# Antibody Fv variants against a putative Se/S carrier protein

The target is the putative Se/S carrier protein-like domain-containing protein from Halanaerobiales.

Target sequence: MFEEEYKLIVFDSTHHSLTAEDILKDAGYKIMMVPVLPEISADCGIAIKLEKQVKTTKLLGKLNKKGIELAGLYQVLVEKKEKKIKRLD

Starting Fv, numbered sequentially along each chain: VH: QVQLVQSGAEVKKPGASVKVSCKASGYNFLYYFIHWVRQAPGQGLEWMGRIYPDDSETKYAPRLQDRVTMTRDTSTSTVYMELSSLRSEDTAVYYCARLRFGHREDYWGQGTTVTVSS VL: DVVMTQSPLSLPVTLGQPASISCKSSQSLDDSNGNTVLHWFQQRPGQSPRRLIYKISNRDSGVPDRFSGSGSGTDFTLKISRVEAEDVGVYYCMQSDLFTYTFGQGTRLEIK

Here is the predicted structure of the unmutated complex.
Amino acid sequence: MFEEEYKLIVFDSTHHSLTAEDILKDAGYKIMMVPVLPEISADCGIAIKLEKQVKTTKLLGKLNKKGIELAGLYQVLVEKKEKKIKRLD
Amino acid sequence: QVQLVQSGAEVKKPGASVKVSCKASGYNFLYYFIHWVRQAPGQGLEWMGRIYPDDSETKYAPRLQDRVTMTRDTSTSTVYMELSSLRSEDTAVYYCARLRFGHREDYWGQGTTVTVSS
Amino acid sequence: DVVMTQSPLSLPVTLGQPASISCKSSQSLDDSNGNTVLHWFQQRPGQSPRRLIYKISNRDSGVPDRFSGSGSGTDFTLKISRVEAEDVGVYYCMQSDLFTYTFGQGTRLEIK
């Protein structure tokens, strides 16, 4: 059993992340902007954090149809300060 | 490793229809558009359309819109392209592709030769 | 419909010499996300196409640095600084707006 579980969407650029934030907030999604995890990318960047139960297929479809394509979608599991990261897409 | 594997070659008569399959593996089928691109012998590439597998939303090239239908089966991670009212100029290799325009790679099927002969 | 026009359509080149391929679009390829949606594809003989360069100048993984893309607005160029035998094939520019995608006619690169 993990202390925290969430999903993380990573985009190709900061501009894509910010545009995605606007689109998703306008659509009523509960999201949080967070730094991209170092385990995923050494580059600094902004990602979108989602609760584990959010249905990502419709969310990502909305972004993809507006030309905002994801770089990756990840499940993040946290236990005893250790992170396990699984790519979902 | 992402793979797109297409169905085999087809020989058809004018006026018939053809349905080509493209089975995806190695990634989450629902999250990415699949595009269809064809290439007549000795000719360039022609974009035919795309489908979003989650909801089956399609967009087609205007020149083909009246004759092309793209569908999918989520249980088998397979997309289909059907072209009706075939003509000799539809003779081509038909490719499916997962196209992206960011740092992630594109992936193409091996191509399916469709020959329309009278 | 965005029309993509390539020149030349046939490009014989001596090994080791540079090659340059022009692509012109019928309208600007700048999108509302701050990207220019112009891409380059290569098709080697008997193979499926592959992307070489996306959004004008970004080389795909595994593409040699002798390939470079440039341009803006409606005028774009793919350059090969020193042509090698493995570069034989057909090169396509392509636009990916939100409505439809279109390829240029292709440029056949051959070793003379």

All structures and effects on binding described here are computational predictions, not measurements.

## 1. Heavy E to T at position 57

Heavy E57, in CDR-H2, lies against target K65 and forms a salt bridge with it. If you put threonine here, predicted binding goes down. The variant has no reliable pose, but losing the charge pair is a likely cause.

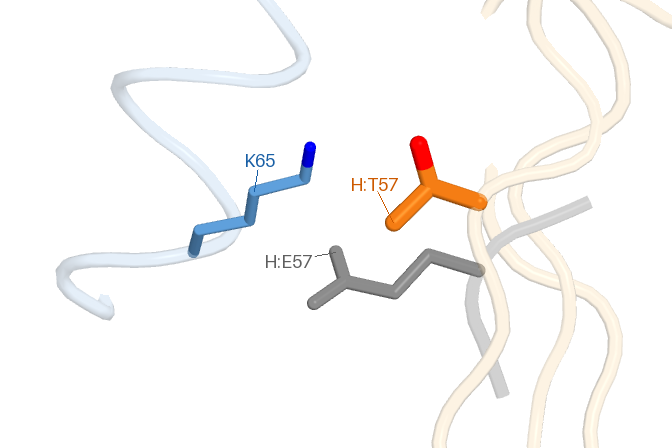
Heavy E to T at position 57, with the old side chain in gray, the new one in orange and target K65 in blue. Only one of the repeated predictions is pictured each time, with dashes for its possible hydrogen bonds; the text counts only contacts that most of the models share.

## 2. Heavy E to Y at position 57

The same glutamate, paired with target K65, now becomes tyrosine. Per the model, this probably lowers affinity. The binder cannot be placed with confidence. Small and large neutral replacements both fall short, which suggests that charge matters more than size.

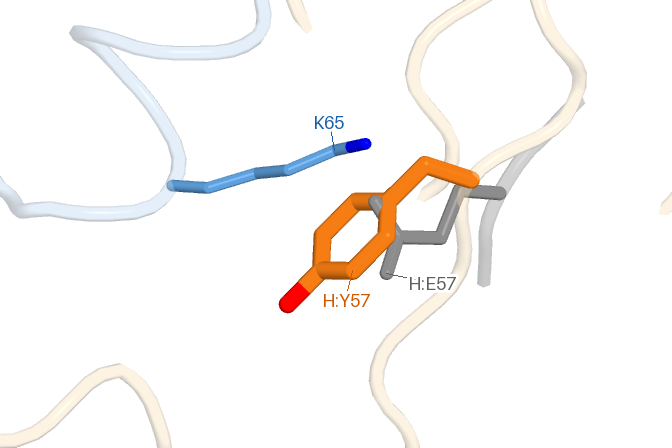
Heavy E to Y at position 57, beside target K65.

## 3. Heavy R to E at position 104

Heavy R104, in CDR-H3, hydrogen-bonds to the backbone of target A71 and sits near the like-charged target R87. With glutamate, the binder is expected to bind less readily. No dependable pose emerges. Glutamate cannot donate a hydrogen bond as arginine does, which may outweigh any relief from repulsion.

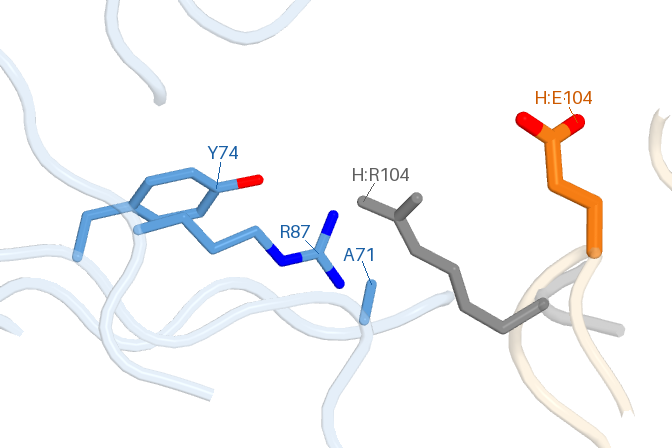
Heavy R to E at position 104, with target A71, Y74 and R87.

## 4. Light F to L at position 99

Light F99, in CDR-L3, makes no consistent contact with the target. What happens with leucine is that predicted binding goes up, and the substitution joins the parent sequence, the best design so far. Leucine has no lasting contact either, so the contacts do not explain the gain.

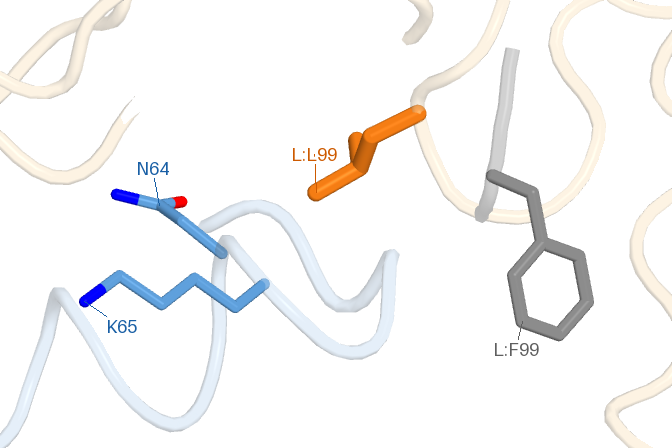
Light F to L at position 99, with target N64 and K65 and the old binder overlaid on the new pose.

## 5. Heavy N to I at position 28

Heavy N28, in CDR-H1, hydrogen-bonds to the backbone of target L88 and rests on target D89, bonding to it backbone to backbone. If you substitute isoleucine, predicted binding drops sharply. The pose is uncertain, but a branched, nonpolar side chain plausibly suits the target's polar C-terminus poorly.

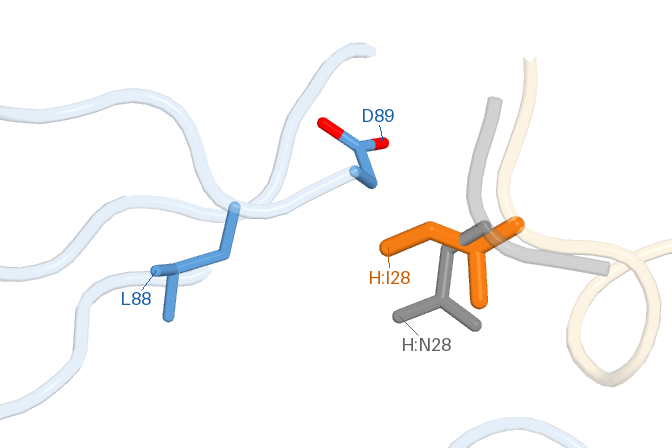
Heavy N to I at position 28, with target L88 and D89.

## 6. Heavy Y to I at position 31

Heavy Y31, in CDR-H1, contacts target T56, T57, L60, L73, L88 and D89. It hydrogen-bonds to target T56 and, through its backbone, to target N64. Per the model, isoleucine probably boosts affinity, and it enters the parent sequence.

Isoleucine keeps the backbone bond and the contacts with target T57, L60 and D89. Heavy Y52 and D54 give up hydrogen bonds to target T57: the tyrosine now bonds to target N64, and the aspartate forms a salt bridge with target K58. The smaller residue may let CDR-H2 settle better against this helix.

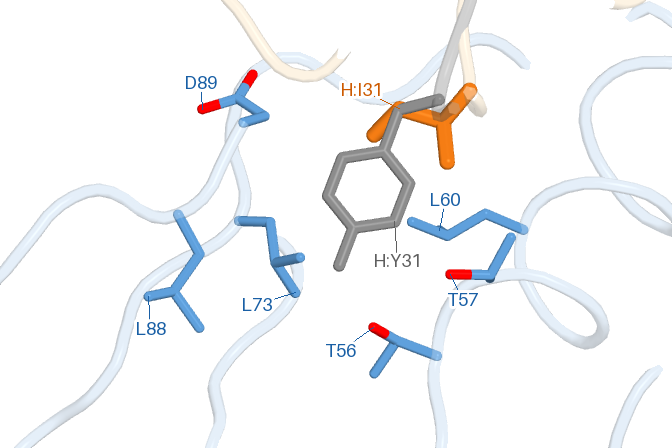
Heavy Y to I at position 31, with target T56, T57, L60, L73, L88 and D89.

## 7. Heavy D to E at position 54

Heavy D54, in CDR-H2, touches target T57 and K58 and forms a salt bridge with the lysine. Carrying glutamate, the binder is predicted to bind about as before, so the parent sequence keeps aspartate. Packing against target K58 is lost, but the salt bridge survives, which is apparently enough.

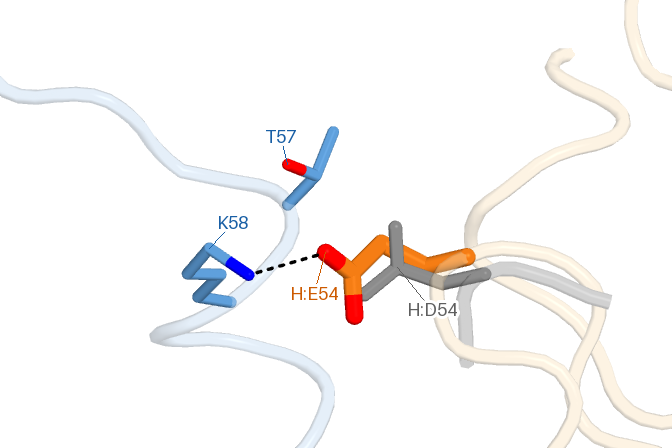
Heavy D to E at position 54, with target T57 and K58.

## 8. Heavy F to K at position 33

Heavy F33, in CDR-H1, rests against target N64. With lysine, computed binding falls steeply. No trustworthy pose is available, though the step probably both removes aromatic packing and brings a positive charge near target K65.

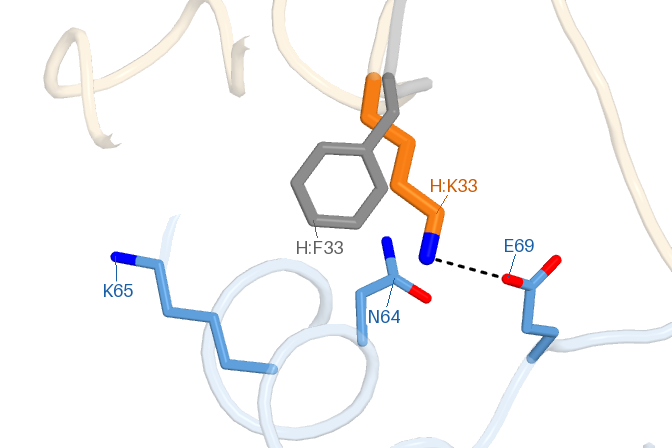
Heavy F to K at position 33, with target N64, K65 and E69.

## 9. Heavy Y to D at position 27

Heavy Y27, in CDR-H1, only grazes target D89. If you make it aspartate, predicted binding goes far down. The pose is unresolved, and so faint a contact hardly explains the loss. The ring may support the loop's shape, or the new acid may repel target D89.

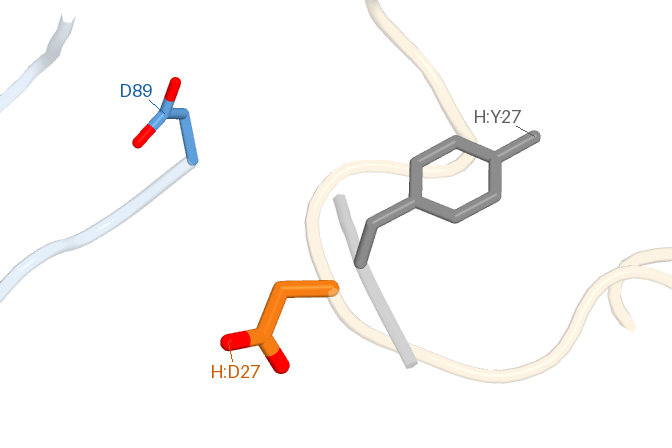
Heavy Y to D at position 27, with target D89 and the variant overlaid on the earlier design's pose.

## 10. Light N to R at position 33

Light N33, in CDR-L1, hydrogen-bonds through its backbone to target H15. Per the model, arginine probably makes little difference to affinity, and it is not carried forward. It bonds to the backbone of target K66 instead, seemingly an even trade.

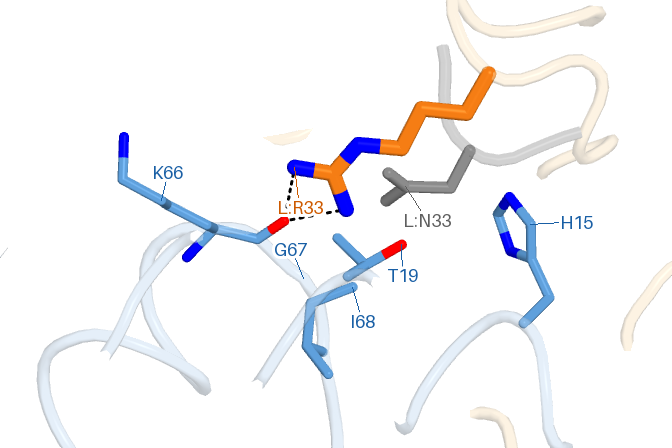
Light N to R at position 33, with target H15, T19, K66, G67 and I68.

## 11. Heavy L to N at position 30

Heavy L30, in CDR-H1, leans on target T57. With asparagine, the binder is expected to bind less readily. The new residue only brushes that threonine. Heavy Y52 switches a hydrogen bond from target N64 to the backbone of target T57, and heavy D54 stops packing against target K58. Leucine's nonpolar contact likely helps seat both loops.

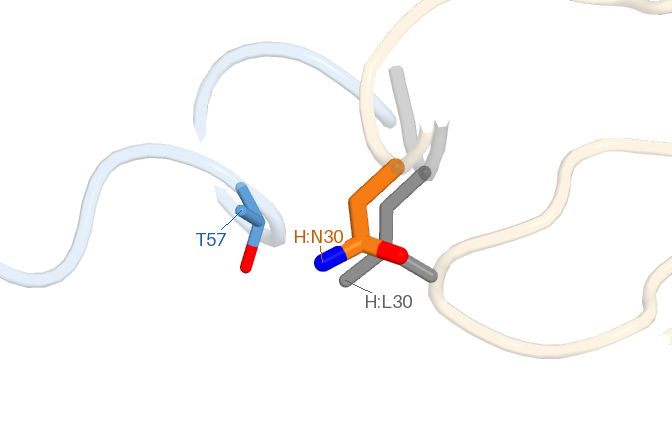
Heavy L to N at position 30, beside target T57.

## 12. Heavy D to V at position 54

Heavy D54 lies against target T57 and pairs with target K58. What happens with valine is that predicted binding drops a long way. Valine touches only target T57, and heavy L30 loses its contact there. Since glutamate is tolerated, the missing salt bridge is the likely cause.

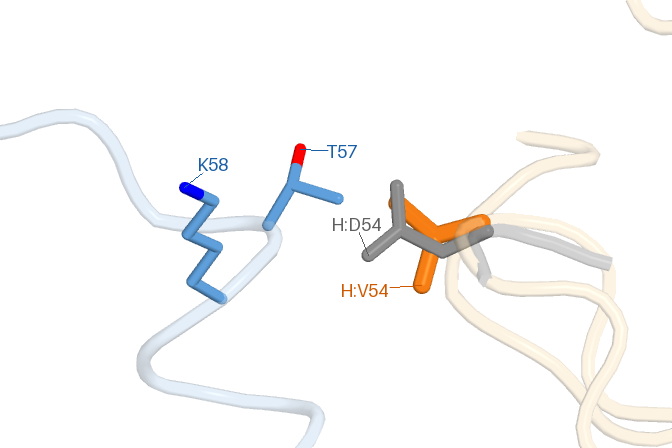
Heavy D to V at position 54, with target T57 and K58.

## 13. Heavy F to N at position 101

Heavy F101, in CDR-H3, uses only its backbone to hydrogen-bond to target E69. If you put asparagine here, predicted binding goes up, and the parent sequence takes the substitution. Asparagine keeps the bond and also nestles against target E69. A small polar group probably suits this charged neighbor better than a ring with nothing on the target to cover.

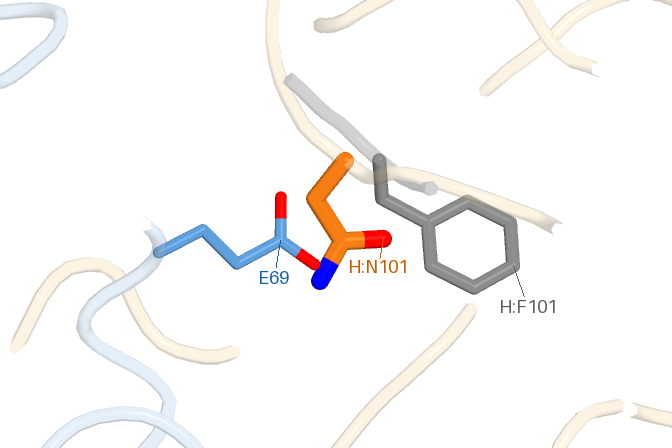
Heavy F to N at position 101, beside target E69.

## 14. Heavy R to D at position 100

Heavy R100, in CDR-H3, lies along target E69 in a salt bridge and hydrogen-bonds to the backbone of target L70. Per the model, aspartate probably lowers affinity greatly. Those contacts give way to two neighboring acids, whose repulsion likely unsettles the interface. Heavy G102 and Y52 lose hydrogen bonds to target E69 and N64, respectively, and heavy D54 loses packing against target K58.

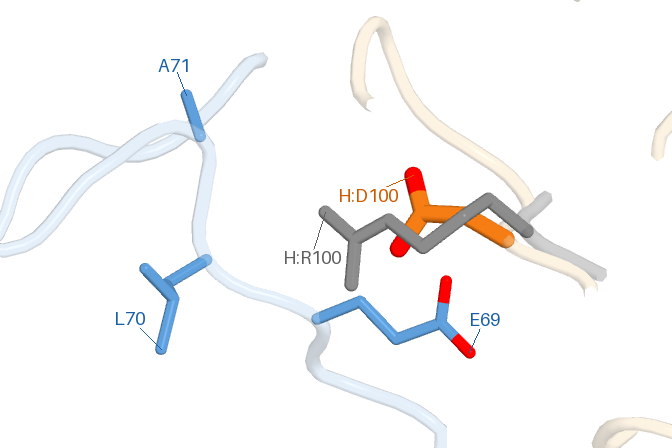
Heavy R to D at position 100, with target E69, L70 and A71.

## 15. Heavy Y to N at position 32

Heavy Y32, in CDR-H1, sits against target D89 and hydrogen-bonds to it. Given asparagine, the binder is predicted to bind far less readily. The shorter residue bonds only to the backbone of target D89, suggesting that tyrosine's reach and packing matter. Heavy Y52 lets go of target N64, and heavy D54 loses packing against target K58. New bonds from heavy N28 and Y52 to the target backbone apparently do not compensate.

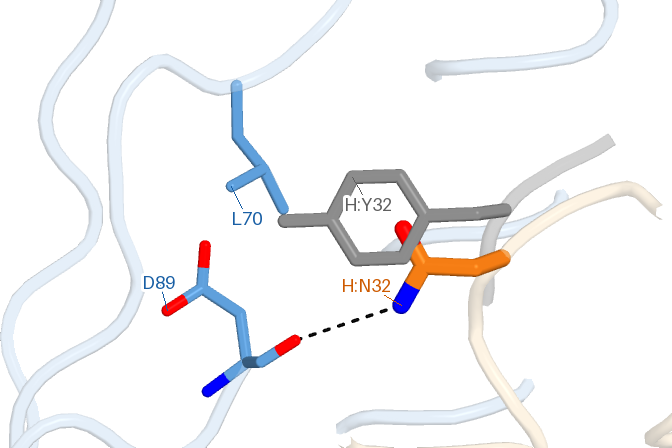
Heavy Y to N at position 32, with target L70 and D89.

## 16. Heavy E to D at position 57

Heavy E57 still touches target K65 in a salt bridge. With aspartate, predicted binding roughly stays put, and the parent sequence keeps glutamate. Both contacts persist, supporting charge as the key property. Elsewhere, heavy H103 leaves target A71 and now bonds to target D12 through its own backbone.

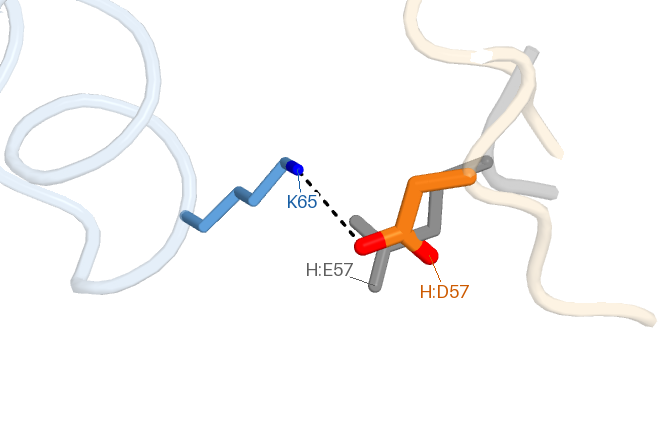
Heavy E to D at position 57, beside target K65.

## The best design

The best design combines light F to L at position 99, heavy Y to I at position 31 and heavy F to N at position 101. It is predicted to bind far better than the start, with moderate confidence in the modelled interface.

Sequence: VH: QVQLVQSGAEVKKPGASVKVSCKASGYNFLIYFIHWVRQAPGQGLEWMGRIYPDDSETKYAPRLQDRVTMTRDTSTSTVYMELSSLRSEDTAVYYCARLRNGHREDYWGQGTTVTVSS VL: DVVMTQSPLSLPVTLGQPASISCKSSQSLDDSNGNTVLHWFQQRPGQSPRRLIYKISNRDSGVPDRFSGSGSGTDFTLKISRVEAEDVGVYYCMQSDLLTYTFGQGTRLEIK

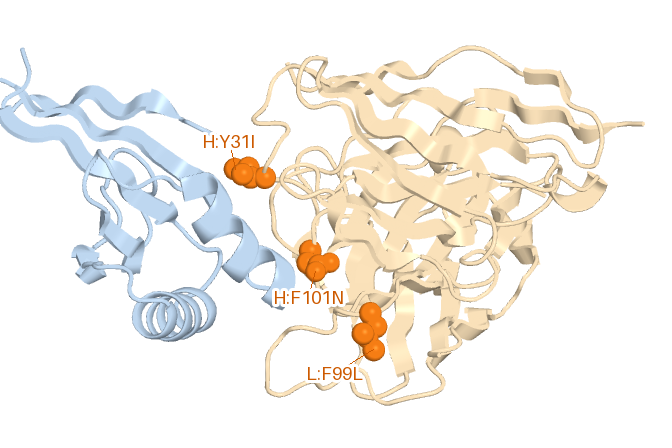
The final complex, with the target in pale blue, the binder in pale orange and side chains that differ from the start as orange spheres.

## What this target wants

The predictions favor an interface carried by the heavy chain, with acids facing the lysines of the target helix. Either acid serves at heavy 54 for target K58 and at heavy 57 for target K65, which heavy D55 also engages. In CDR-H3, they favor R100 and a small polar residue at 101 against target E69. They also favor keeping heavy R104, which in the best design reaches target A71 and D89 despite the nearby target R87.

In CDR-H1, the preferred pattern is asparagine at 28, aliphatic residues at 30 and 31 against the helix around target T57, and aromatics at 27, 32 and 33. Leucine is preferred to phenylalanine at light 99, for unclear reasons.

The predictions argue against neutralizing heavy 54 or 57, reversing the charge at heavy 100 or 104, making heavy 28 nonpolar, or putting polar or charged replacements at heavy 27, 30, 32 or 33.